The target is a bacterial acylphosphatase.

Target sequence: MPIARFHIEGRVQGVGFRAATRAAAMRIGLVGYAMNRADGSVEVLACGSEAALAELHDWLTIGPALAQVDRVCVSEAPDAVVSNANFEIHRGRDS

Starting minibinder: SEEELREYLEAAEREHPDLFRGYHRAFVRFGVAEVIAALEDLREDFPEELRENPEADEAVGRLLRIARA

Predicted complex (target, then binder):
């Protein structure tokens, strides 16, 4: 199944972004994770059909109510490893 | 109560705008679930800021208790 990596910039940390993304991903039928980056951005890795990934992409451009999404960059991630059957929130910040 | 949550969110935003900007509006427009998720993220993502501001930390705890009730 396709794997995409999303890089979301804006006011996206401390606003419930990861939890909202998990809820959206579960509704759509995607597995993967959402993680805060040290630079203030959110990284999302999602695995599923191309249609499901496009739906998630559209949602990420809006985000939850408290978020201010400035940019969403997406790339294919064919070498990424998705080792779980659900969508996780990775805690903390990663550099 | 919902009115109680709105009052506390307005006060928190007034007293600590850097932490709570937009929370009152988000609650009024989109409901309590988004406020709860944001408060939980604030605790996880900015623990040092809350540790350095005990009144704000207490406000987060109070808001969560009211919101979850």
């Amino acid at each position: 199944m396709p794997i995409a990596r999303f890089h979301i910039e804006g006011r996206v940390q401390g606003v419930g972004f990861r939890a909202a993304t998990r809820a959206a991903a579960m509704r759509i039928g995607l597995v993967g994770y959402a993680m805060n980056r040290a630079d203030g951005s959110v990284e999302v890795l999602a695995c599923g059909s191309e249609a499901a990934l496009a739906e998630l992409h559209d949602w990420l451009t809006i985000g939850p109510a408290l978020a201010q999404v400035d940019r969403v960059c997406v790339s294919e991630a064919p070498d990424a490893v998705v080792s779980n059957a659900n969508f996780e929130i990775h805690r903390g910040r990663d550099s | 109560s919902e009115e109680e949550l709105r009052e506390y969110l307005e006060a928190a935003e007034r007293e600590h705008p850097d932490l709570f900007r937009g929370y009152h509006r988000a609650f009024v427009r989109f409901g309590v679930a988004e406020v709860i998720a944001a408060l939980e993220d604030l605790r996880e993502d900015f623990p040092e800021e809350l540790r350095e501001n005990p009144e704000a930390d207490e406000a987060v705890g109070r808001l969560l208790r009211i919101a979850r009730a």

All structures and binding outcomes here were computed, and no affinity measurement backs them.

The first candidate carried Ala26His, in the binder's second helix. The starting design, which served as the baseline, had no reliable placement on the target, so Ala26 had no known partners. The mutant was predicted to bind worse. It too lacked a dependable pose, leaving the cost of the larger side chain unexplained.

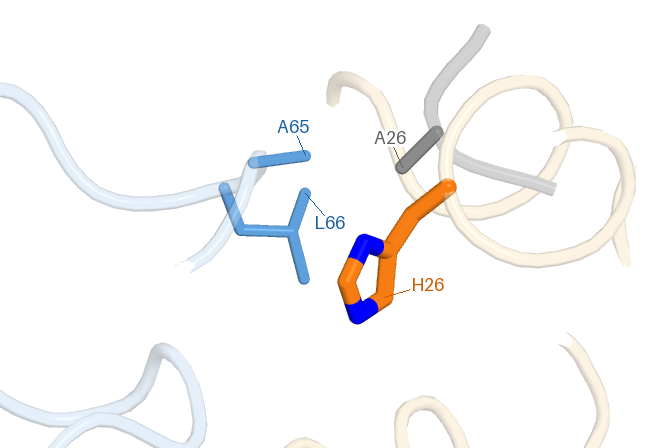
Ala26His near target Ala65 and Leu66, with the old side chain in gray, the new one in orange and target residues in blue. Each close-up shows one of several predicted models, with close polar atoms joined by dashes; the text goes by what most predictions agree on, which may be fewer bonds.

Ala38Ile put a branched side chain in the third helix, again with no established contacts to compare. It underperformed in silico, and the complex stayed too uncertain to say why.

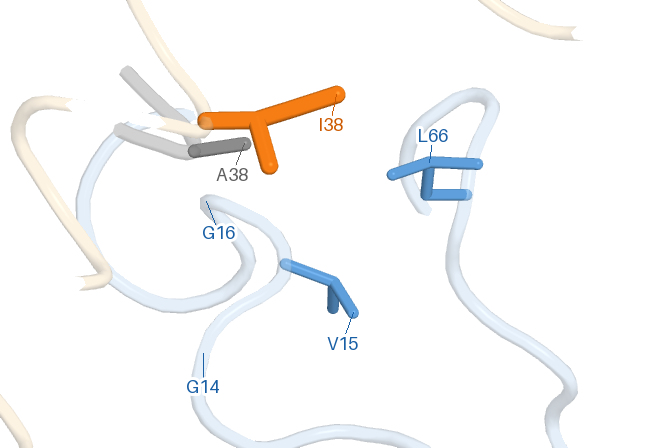
Ala38Ile with target Gly14, Val15, Gly16 and Leu66.

Asp45Glu lengthened an acidic side chain in the same helix, whose partners were also unknown. Predicted binding was about the same. The charge was preserved, and the binder still found no definite position.

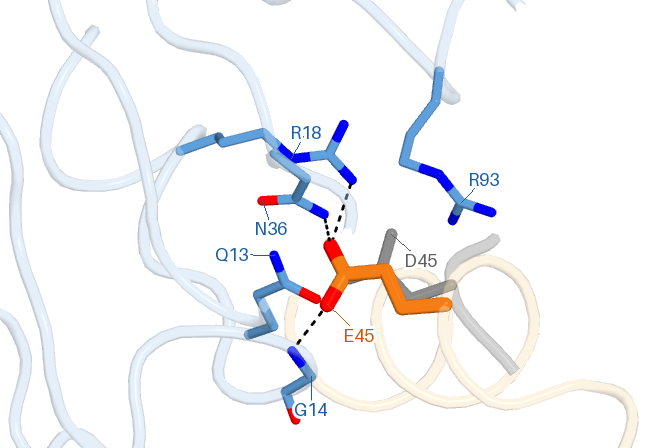
Asp45Glu with target Gln13, Gly14, Arg18, Asn36 and Arg93.

Ala37Leu enlarged another third-helix alanine with no assignable contacts. The candidate performed on a par with the baseline in silico, and its placement remained unresolved.

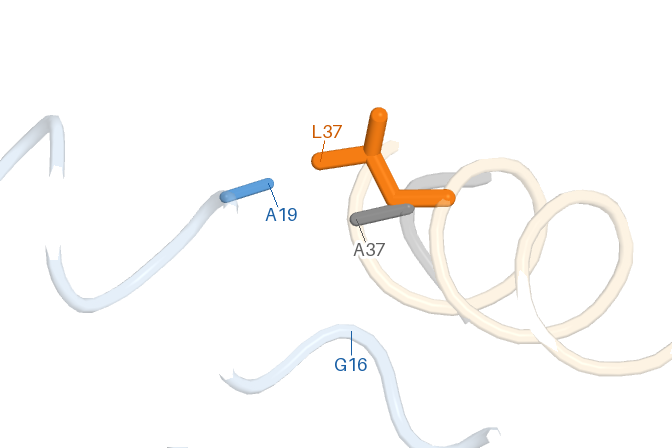
Ala37Leu beside target Gly16 and Ala19.

Asp45Asn replaced the still unplaced aspartate with a neutral amide. This was predicted to diminish binding. Since glutamate had been tolerated, negative charge may have mattered here, though no trustworthy pose showed how.

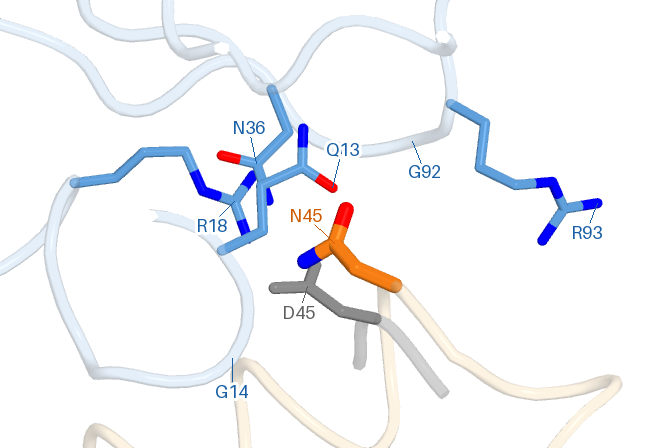
Asp45Asn with target Gln13, Gly14, Arg18, Asn36, Gly92 and Arg93.

Phe30Asp exchanged a second-helix aromatic ring, with no defined partners, for a short acidic side chain. The candidate was predicted to bind far better and became the baseline. The binder now had a credible pose, in which Asp30 hydrogen-bonded to the backbone of target Ala65. A carboxylate can accept a hydrogen bond from an exposed backbone NH, as a phenyl ring cannot readily do, and this probably helped anchor the helix.

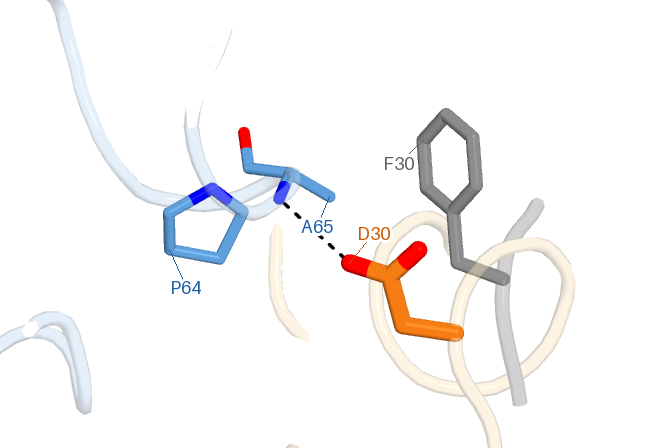
Phe30Asp beside target Pro64 and Ala65.

Tyr23Phe removed the hydroxyl from a second-helix ring that rested against target Leu66. Predicted binding was greatly diminished. Phe23 still touched Leu66, so the contacts did not account for the loss.

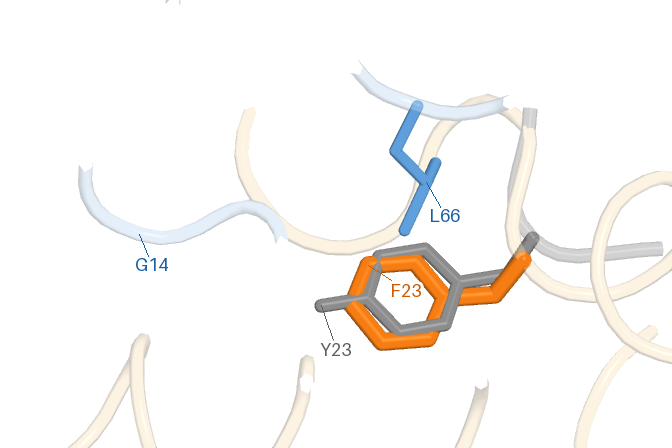
Tyr23Phe with target Gly14 and Leu66.

Asp41Tyr altered a third-helix residue that lay against target Gly14 and Gly16, hydrogen-bonded to the Gly16 backbone and formed a salt bridge with Arg18. The mutant was predicted to bind much worse, and it no longer docked convincingly. Glycines leave the backbone accessible to a small polar group, and a bulky, neutral tyrosine presumably could neither fit there nor pair with the arginine's charge.

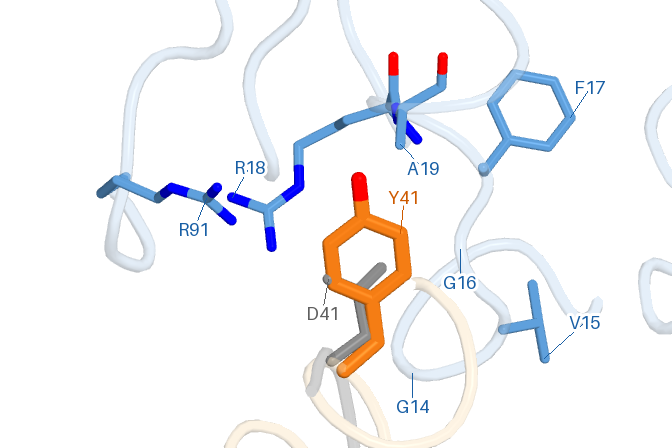
Asp41Tyr overlaid on the earlier design's pose, with target Gly14 through Ala19 and Arg91.

Ala37Ile changed a residue that only grazed target Gly16 and Ala19. It underperformed the baseline in silico. Isoleucine made no closer contact, while binder Glu44 lost its hydrogen bond to the target's Gly92 backbone. Binder Arg21 gained a backbone hydrogen bond to target Arg11, but this brought like charges together. The branched side chain may have nudged the binder out of position; leucine had been neutral, though in a design without a settled pose.

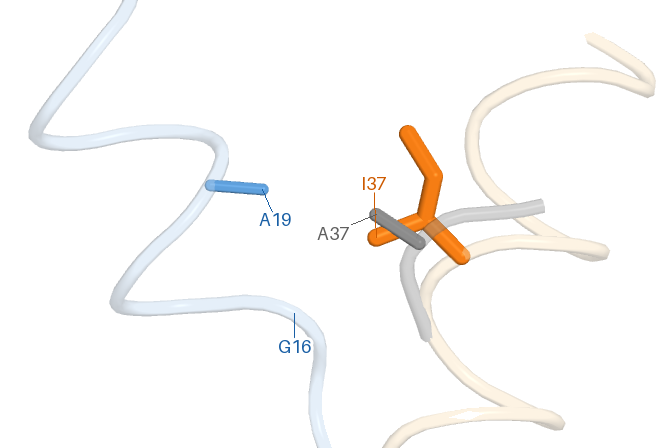
Ala37Ile beside target Gly16 and Ala19.

Phe46Leu shrank a loop residue just past the third helix, whose ring lay on target Gln13 and Gly14. A large drop in binding was predicted. Leu46 kept no consistent contact, and neighboring Asp45 stopped packing against Gly14. The broad, flat ring likely covered this stretch of target loop in a way leucine could not.

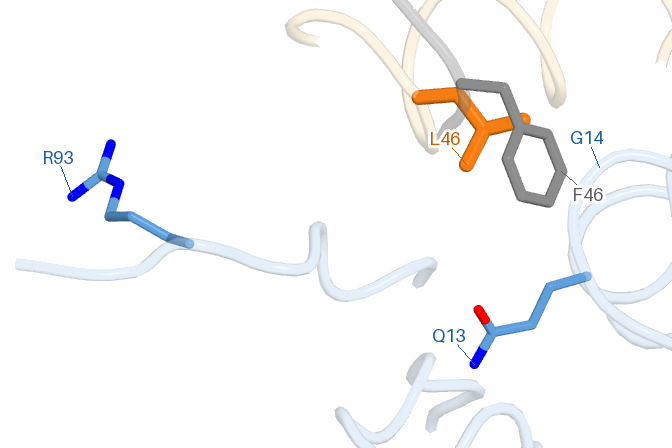
Phe46Leu with target Gln13, Gly14 and Arg93.

Glu44Trp replaced a third-helix acid that formed salt bridges with target Arg18 and Arg91 and hydrogen-bonded to the Gly92 backbone. This candidate underperformed badly in silico. Tryptophan merely brushed Arg91, and binder Asp45 again lost its packing on Gly14. Added surface apparently could not substitute for a negative charge shared by the arginines.

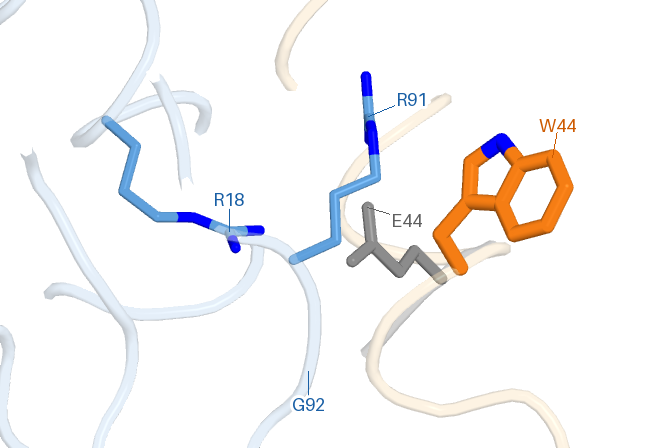
Glu44Trp with target Arg18, Arg91 and Gly92.

Arg29Phe changed a second-helix residue that hydrogen-bonded to the backbone of target Gly63 and leaned on Ala65. The mutant was predicted to bind worse. Phe29 held neither contact, perhaps because a rigid ring could not follow the loop as a flexible chain did.

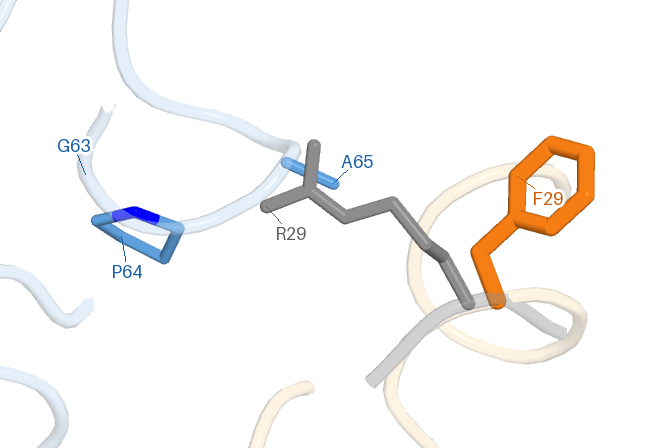
Arg29Phe with target Gly63, Pro64 and Ala65.

Asp45Gly removed a side chain whose surroundings were now visible. Asp45 packed on target Gly14, hydrogen-bonded to its backbone and to Asn36, formed a salt bridge with Arg18 and made a backbone hydrogen bond with Arg93. The mutation was predicted to diminish binding sharply, and the pose became unreliable. Loss of the carboxylate was a likely cause, consistent with the earlier glutamate and asparagine results, and glycine may also have loosened the helix end.

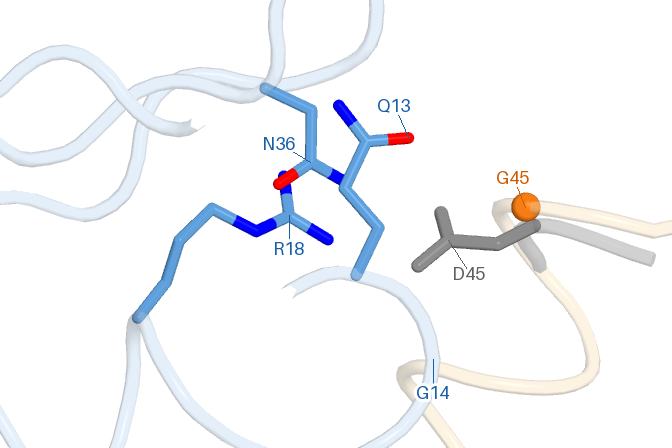
Asp45Gly with target Gln13, Gly14, Arg18 and Asn36.

Glu34Gln neutralized a third-helix residue that only skimmed target Val15, Gly16, Ala20 and Pro64. It outperformed the baseline in silico by a wide margin and was carried forward. Gln34 hydrogen-bonded to the backbone of Gly16 and Ala20 and packed against Ala20. An amide can donate as well as accept hydrogen bonds, which probably suited this uncharged patch better than a carboxylate.

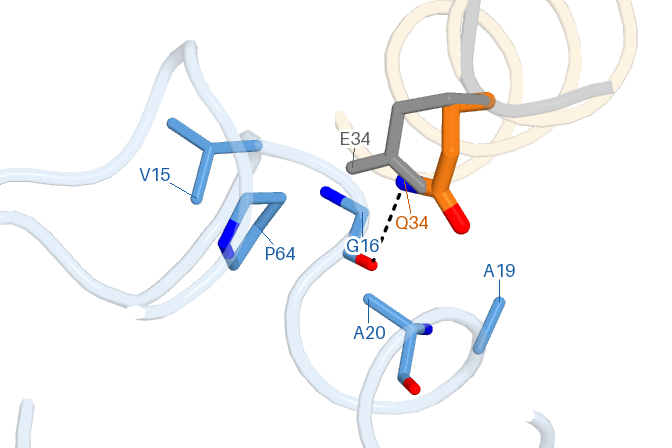
Glu34Gln with target Val15, Gly16, Ala19, Ala20 and Pro64.

Arg29Leu revisited the arginine that bonded to the target's Gly63 backbone and lay against Ala65. Predicted binding was essentially unchanged, and the baseline kept arginine. Leu29 gave up the hydrogen bond but retained the Ala65 contact. Since phenylalanine had lost both, packing seemed the more important role, although those candidates came from different baselines.

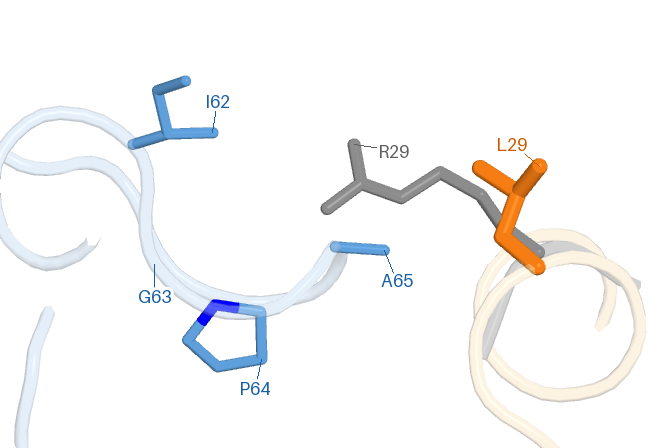
Arg29Leu with target Ile62, Gly63, Pro64 and Ala65.

Tyr23Phe was then applied to the Gln34 baseline, where tyrosine still sat against target Leu66. It was again predicted to bind far worse. The ring kept that contact, but binder Asp41 no longer packed on target Gly16. The hydroxyl may have helped hold the binder's geometry, though no contact revealed a direct role for it.

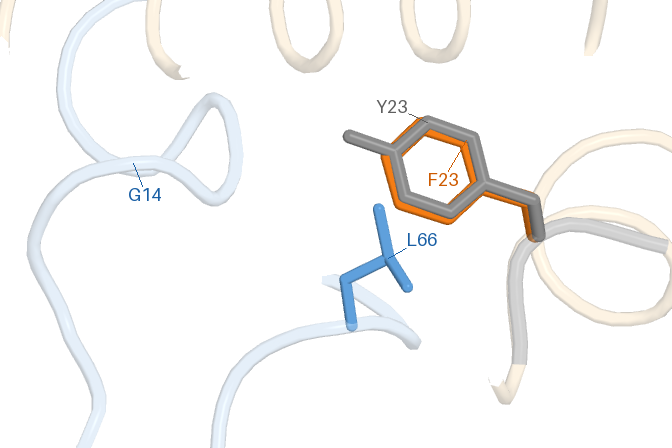
Tyr23Phe in the Gln34 design, with target Gly14 and Leu66.

Ala38Glu introduced a long, charged side chain where a methyl group met target Val15. In silico, it underperformed severely. Glu38 touched both Val15 and Leu66, and binder Asp45 gained a backbone hydrogen bond to target Arg93, but binder Ala26 lost its contact with Leu66. A charge among nonpolar residues was probably costly, and the earlier setback with isoleucine suggested that space was also tight.

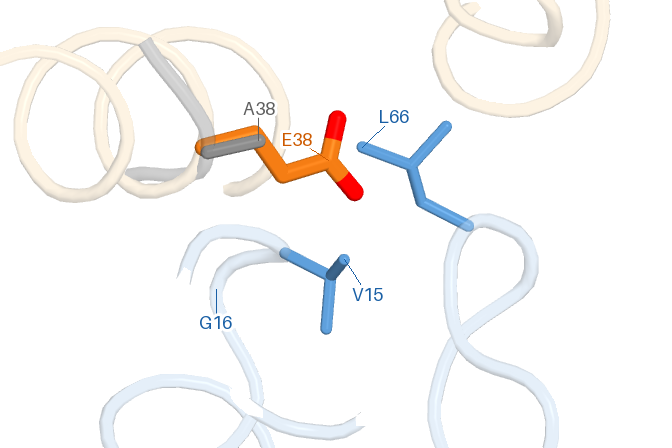
Ala38Glu with target Val15, Gly16 and Leu66.

The best design overall carried Phe30Asp/Glu34Gln. It was predicted to bind far better than the starting design, with a confidently modelled interface.

Final minibinder: SEEELREYLEAAEREHPDLFRGYHRAFVRDGVAQVIAALEDLREDFPEELRENPEADEAVGRLLRIARA

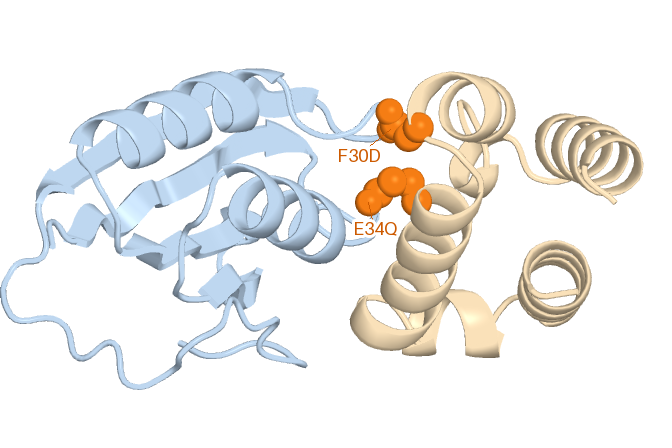
The final complex, with the target in pale blue, the binder in pale orange and the side chains that differ from the start as orange spheres.

For this target, the predictions favored polar side chains that reached exposed backbone: binder Asp30 at target Ala65, and the neutral amide of Gln34 at Gly16 and Ala20. They also favored an acidic cluster of binder Asp41, Glu44 and Asp45 around target Arg18, with Glu44 extending to Arg91 and the aspartates bonding to the glycine-rich loop. Around these, the preferred packing came from binder Phe46 on target Gln13 and Gly14, tyrosine at position 23 on Leu66, and small alanines at positions 26 and 38 against Leu66 and Val15. Position 29 accepted arginine or leucine, both of which reached Ala65.

The changes to avoid, by these predictions, were removing charge from the acidic cluster, enlarging Ala26 or Ala38, placing isoleucine at position 37 or phenylalanine at position 29, trading the Phe46 ring for leucine and dropping the Tyr23 hydroxyl.